# An antibody Fv against a glutaredoxin-like protein

The target is a glutaredoxin-like protein from an unclassified Coemansia, possibly just one domain of it. The site combines an exposed strand with neighbouring loops and helices.

Target sequence: MVAKRGAQRLMLTMFTHNRCQLCVHAKEALEHVRQQIPFDIKEVDIRKPGNEAWFEEYKHDVPVIHVNDEFLLWHRVDVAETVAKLQKIQESGSGQQSSAGPGDTRE

Starting Fv: VH: QVQLQQSGAELVKPGASVKISCKASGVSFNNLFVNWVKQRPGKGLEWIGQIYPKLDLENYNGKFKGKATLTADKSSSTAYMQLSSLSSEDSAVYFCARLRVFERAGRKPYWGQGTSVTVSS VL: DIQMTQTTSSLSASLGDRVTISCRASQDVGIHVNWYQQKPDGTVKLLIYYSDDLYSGVPSRFSGSGSGTDYSLTISNLEQEDIATYFCQQSYSYPFTFGGGTKLEIK

All structures and binding outcomes here are computer predictions, not measurements. Numbering is sequential along each chain. Binder residues carry VH or VL, and all others belong to the target.

Initially, VH CDR2 meets E70, K85 and K88, VH CDR3 rests on F71 and W74, and VL covers H60, W74 and H75. Each mutant is made from the running best and compared with it. Only improvements carry forward.

## The CDR3 loops and their surroundings

Does VH E103M + VL Y92F bind better or worse than the starting design?

Prediction: Better, and both replacements carry forward. VH E103 has no steady contact, while methionine grazes E57. VL F92 keeps tyrosine's contacts with L22 and H75 and adds R76 as the pose shifts. Shedding polar groups may suit this surface, but neither replacement is isolated.

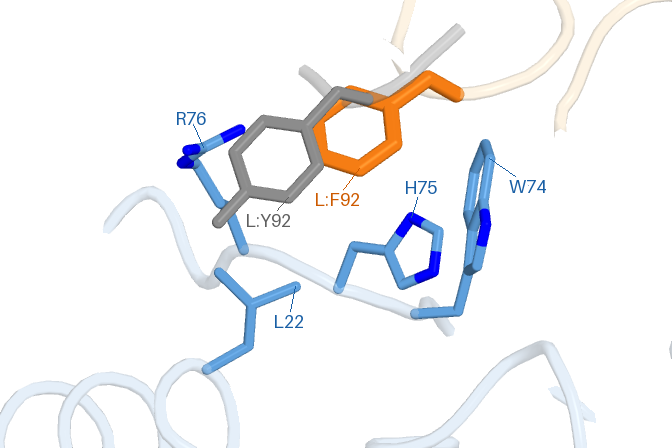
VL Y92F, with the old side chain gray, the new one orange, and target L22, W74, H75 and R76 blue. These views use one predicted model apiece and draw its polar contacts as dashes; some don't hold up in repeat predictions, and the text doesn't count them.

What does VH F29I do to affinity?

Prediction: Nothing discernible. Neither the ring nor the smaller isoleucine makes steady contact from this CDR1 position.

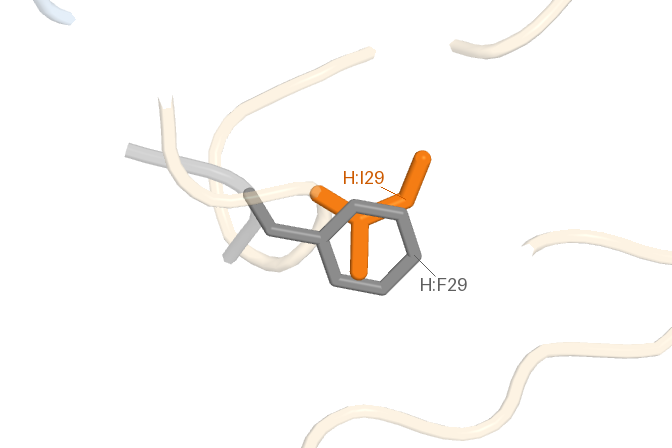
VH F29I, with no target residue close enough to draw.

Is VH G26N + VL S93G bad news for binding?

Prediction: Neither bad nor good. The VH replacement loses a faint contact with E107, and VL G93 skims W74 as serine does. The pose shifts, bringing VL H32 against H60.

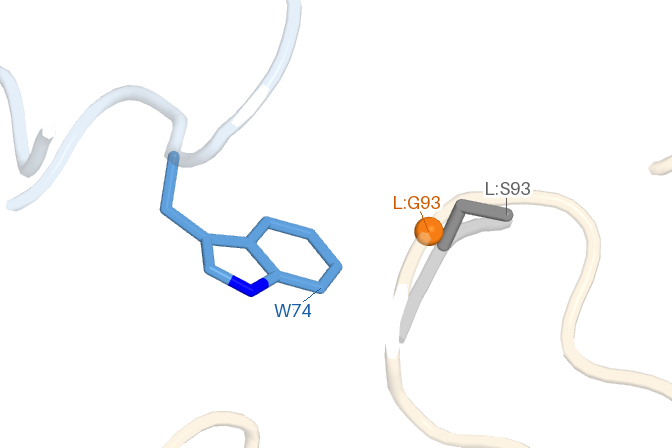
VL S93G beside W74.

Any binding benefit from VH F102P?

Prediction: Yes, and it joins the running best. Proline keeps phenylalanine's packing against Y58, D61, F71 and W74, giving up the target's own P102 as the pose shifts. Its ring may stiffen VH CDR3 in a shape that fits this aromatic patch.

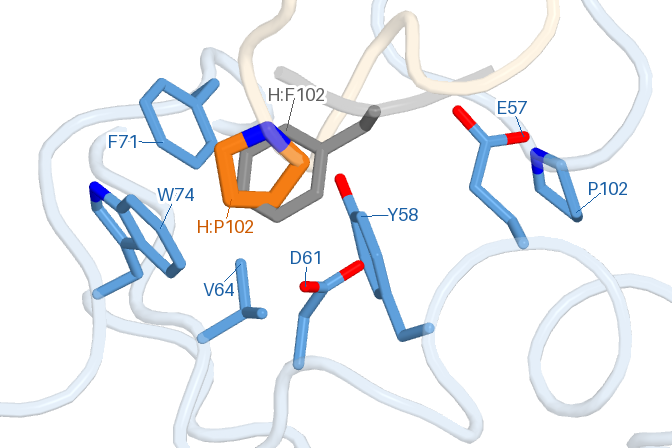
VH F102P among Y58, D61, F71 and W74.

Does VL D53E outperform the running best?

Prediction: No, it is on par. The longer acid just reaches H60 from CDR2, where aspartate has no steady contact.

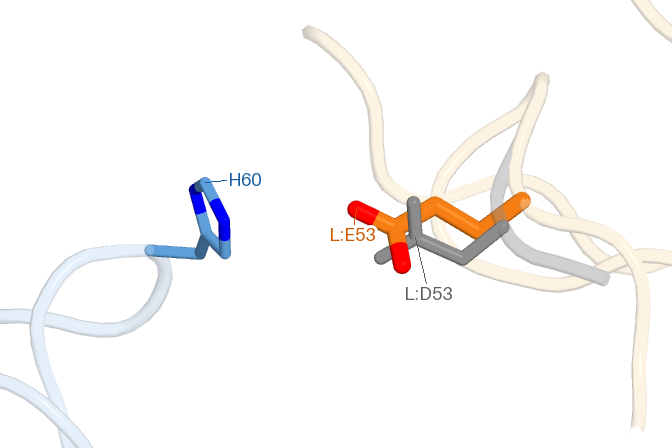
VL D53E beside H60.

## VH CDR2 and the aromatic patch

Should VH L55F + VH M103T bind worse than the running best?

Prediction: Yes, worse. VH F55 adds V67 and I89 to leucine's contact with E70, while VH T103 keeps F71 but loses methionine's packing against Y58. Either extra bulk or lost reach could be responsible.

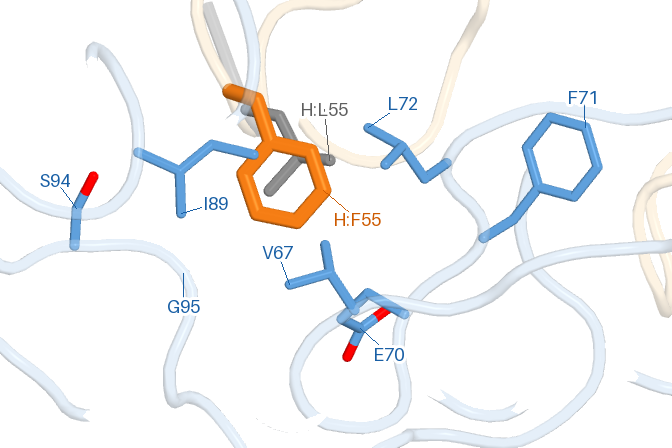
VH L55F near V67, E70 and I89.

Does VH R107N + VL F92V bind better or worse?

Prediction: Far worse. Asparagine loses all of arginine's hold on the target's tail, from D104 to a salt bridge with E107. VL V92 keeps H75 and R76 but lets go of L22, and the pose shifts. Both losses may matter.

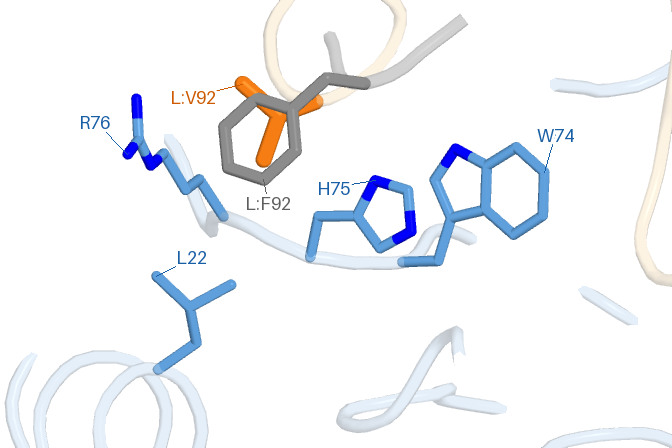
VL F92V with L22, W74, H75 and R76.

How does VH A105S affect affinity?

Prediction: Not discernibly. Neither residue holds steady contact. Its CDR3 neighbours trade partners, with VH R104 gaining Y58 as VH P102 loses it.

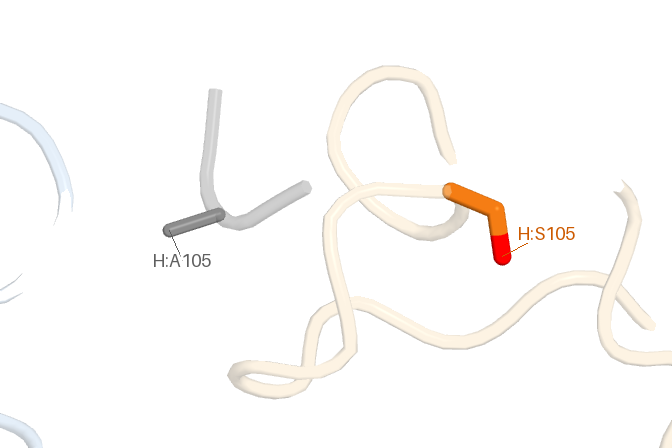
VH A105S, with the old binder laid onto the new pose and no target residue near enough to draw.

Does VH L55F + VH R107M spell trouble for binding?

Prediction: Yes, binding weakens. Phenylalanine keeps E70 and adds I89, but methionine only brushes E107, giving up arginine's salt bridge and backbone hydrogen bonds. Losing the charge is a plausible cause, though VH L55F may contribute.

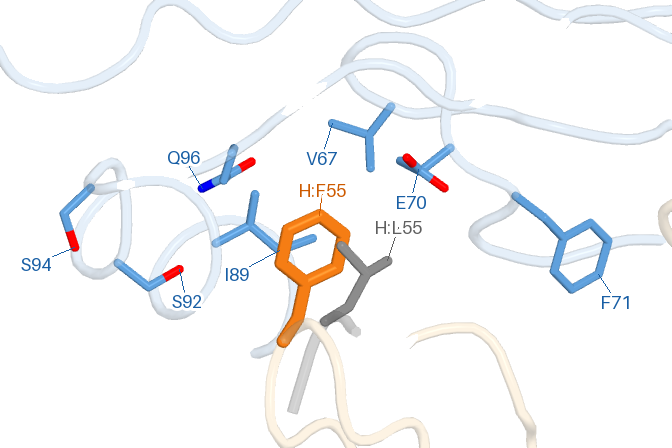
VH L55F near E70, F71 and I89.

Is there anything to gain from VL S91R?

Prediction: No, it is a liability. Serine and arginine both make only glancing contact with W74, so the contacts leave this drop unexplained.

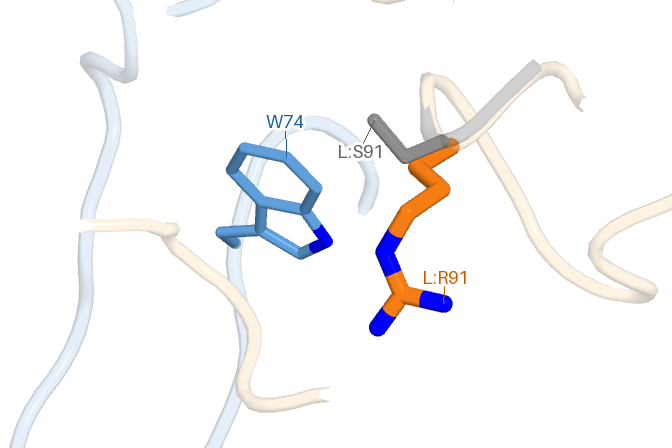
VL S91R beside W74.

Is it fair to say VL Y94F beats the running best?

Prediction: No, they are level. Without the hydroxyl, the ring goes from skimming W74 to packing against it, to no apparent advantage.

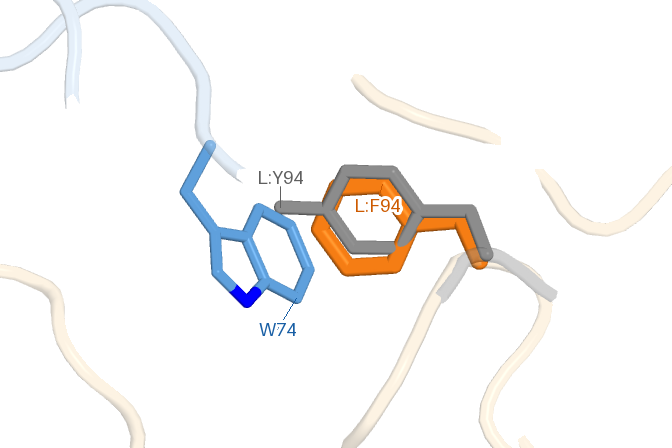
VL Y94F beside W74.

Should we expect weaker binding from VH L57V?

Prediction: No, about the same. Valine keeps leucine's contact with K85 and adds I89, suggesting either aliphatic side chain suits this helix face.

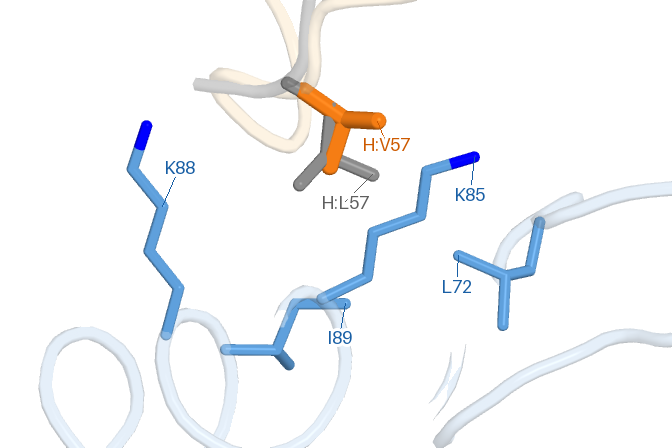
VH L57V with L72, K85, K88 and I89.

Is binding better or worse with VH L55K?

Prediction: Far worse. Lysine keeps E70 and reaches I89 and Q96, but forms no salt bridge. An unpaired charge beside hydrophobic I89 may be costly. Both mutants containing VH L55F also fall behind, so size could matter too.

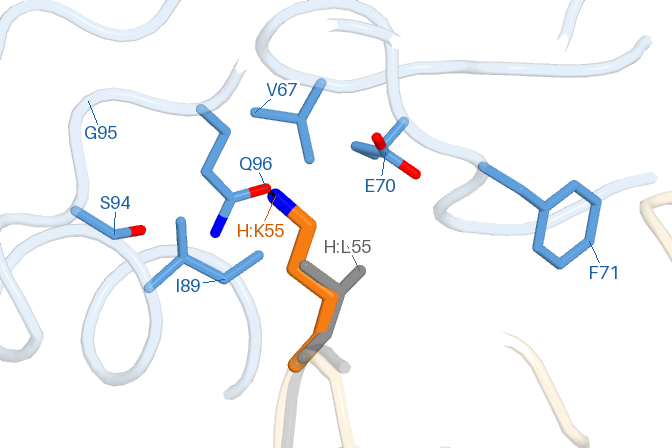
VH L55K near E70, I89 and Q96.

## The strand, the histidine loops and the tail

What is the effect of VH Y52R + VL D53E on affinity?

Prediction: Affinity increases, and both replacements carry forward. VH Y52 hydrogen-bonds to E70, whereas arginine bonds to the backbone of F71 and L72 and lies against F71. VL E53 again grazes H60. Since VL D53E alone is neutral, arginine's hold on the strand probably explains the gain.

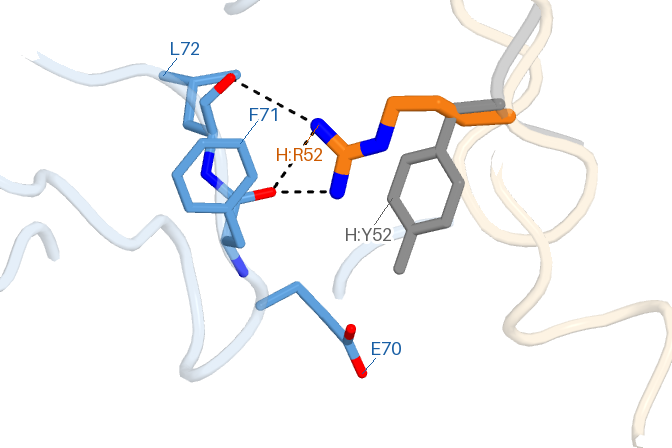
VH Y52R with E70, F71 and L72.

Is VH R98M bad news for binding?

Prediction: Yes, binding drops. Methionine loses the salt bridge to E107 and finds no new partner. The pose shifts, and VH R52 leaves the strand backbone for E70, so part of the cost may be indirect.

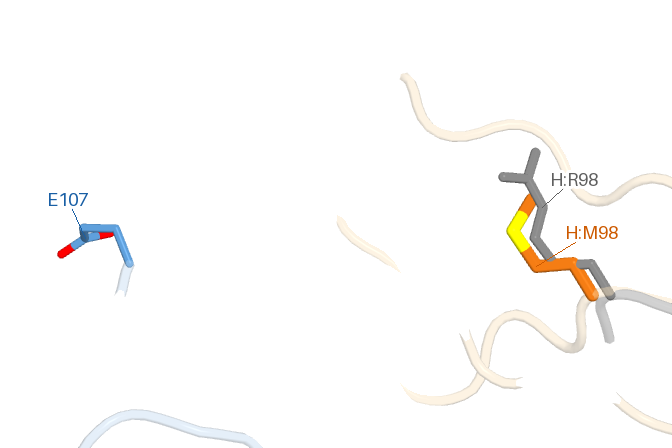
VH R98M near E107.

Any benefit from VH P109S + VL H32N?

Prediction: No benefit, no harm. VH position 109 has no steady contact either way. VL H32 bonds to the H60 backbone and packs against D61 and H75, while asparagine merely brushes them. The contacts do not explain why this is tolerated.

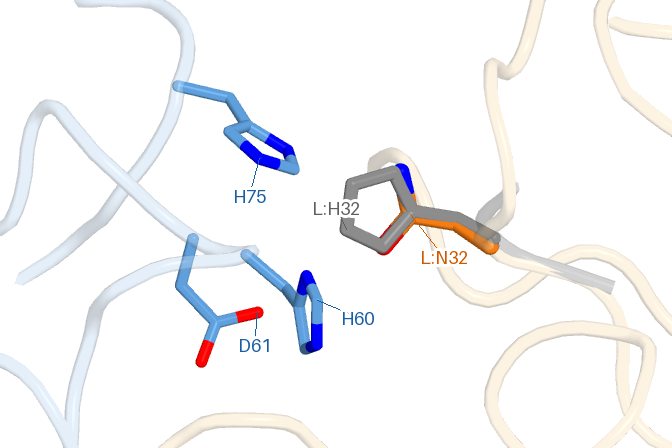
VL H32N with H60, D61 and H75.

Does VL S93H outdo the running best?

Prediction: No, it performs similarly. Histidine exchanges serine's faint contact with W74 for packing against R76, which also gains a hydrogen bond from VL Q27.

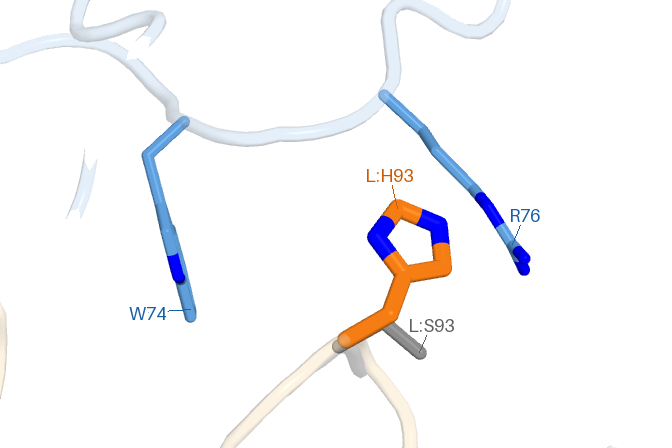
VL S93H with W74 and R76.

Should VH L32Y bind less well than the running best?

Prediction: Yes, less well. Leucine has no steady contact, while tyrosine bonds to the R106 backbone and rests on E107. However, VH R52 loses its F71 packing and L72 bond, and VL F92 loses R76. Those losses may outweigh the new tail contacts.

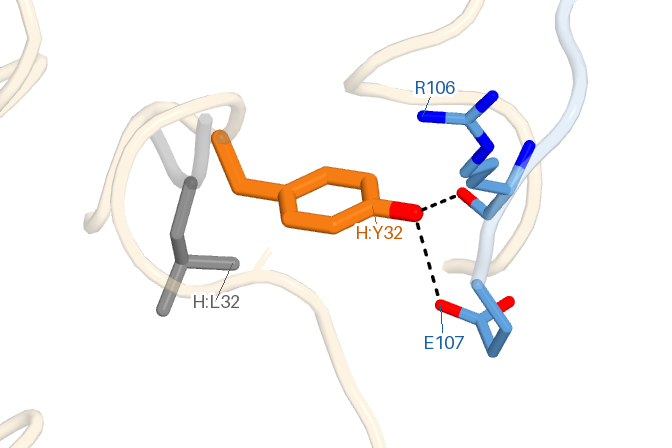
VH L32Y with R106 and E107.

## What this target wants

The overall best design carries VH Y52R + VH F102P + VH E103M + VL D53E + VL Y92F. It is predicted to bind far better than the start, with a confidently modelled interface.

Final Fv: VH: QVQLQQSGAELVKPGASVKISCKASGVSFNNLFVNWVKQRPGKGLEWIGQIRPKLDLENYNGKFKGKATLTADKSSSTAYMQLSSLSSEDSAVYFCARLRVPMRAGRKPYWGQGTSVTVSS VL: DIQMTQTTSSLSASLGDRVTISCRASQDVGIHVNWYQQKPDGTVKLLIYYSDELYSGVPSRFSGSGSGTDYSLTISNLEQEDIATYFCQQSFSYPFTFGGGTKLEIK

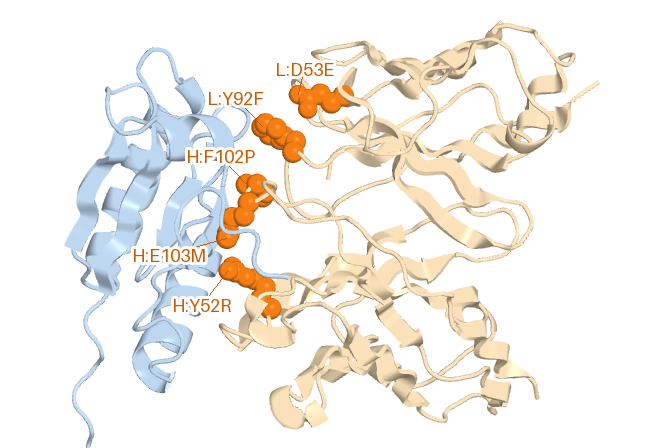
The final complex, with the target pale blue, the binder pale orange, and side chains that differ from the start as orange spheres.

The predictions favor nonpolar packing over Y58, F71 and W74, with proline at VH 102 and methionine at VH 103. Aromatic rings at VL 94 and VL 96 cover W74, and phenylalanine at VL 92 spans L22, H75 and R76. Among these, only the proline's benefit is isolated.

Around that patch, they favor arginine at VH 52 for the strand backbone, at VH 98 for E107, and probably at VH 107. Throughout, the design retains VH K54, which pairs with E70, and VH D56 and VH E58, which pair with K88, so their importance is untested.

They favor keeping leucine at VH 55 and avoiding lysine, and possibly phenylalanine, there. Arginine at VL 91 and tyrosine at VH 32 are also predicted liabilities. Extra contacts alone do not reliably improve modelled binding, especially when they disturb the hold on the strand.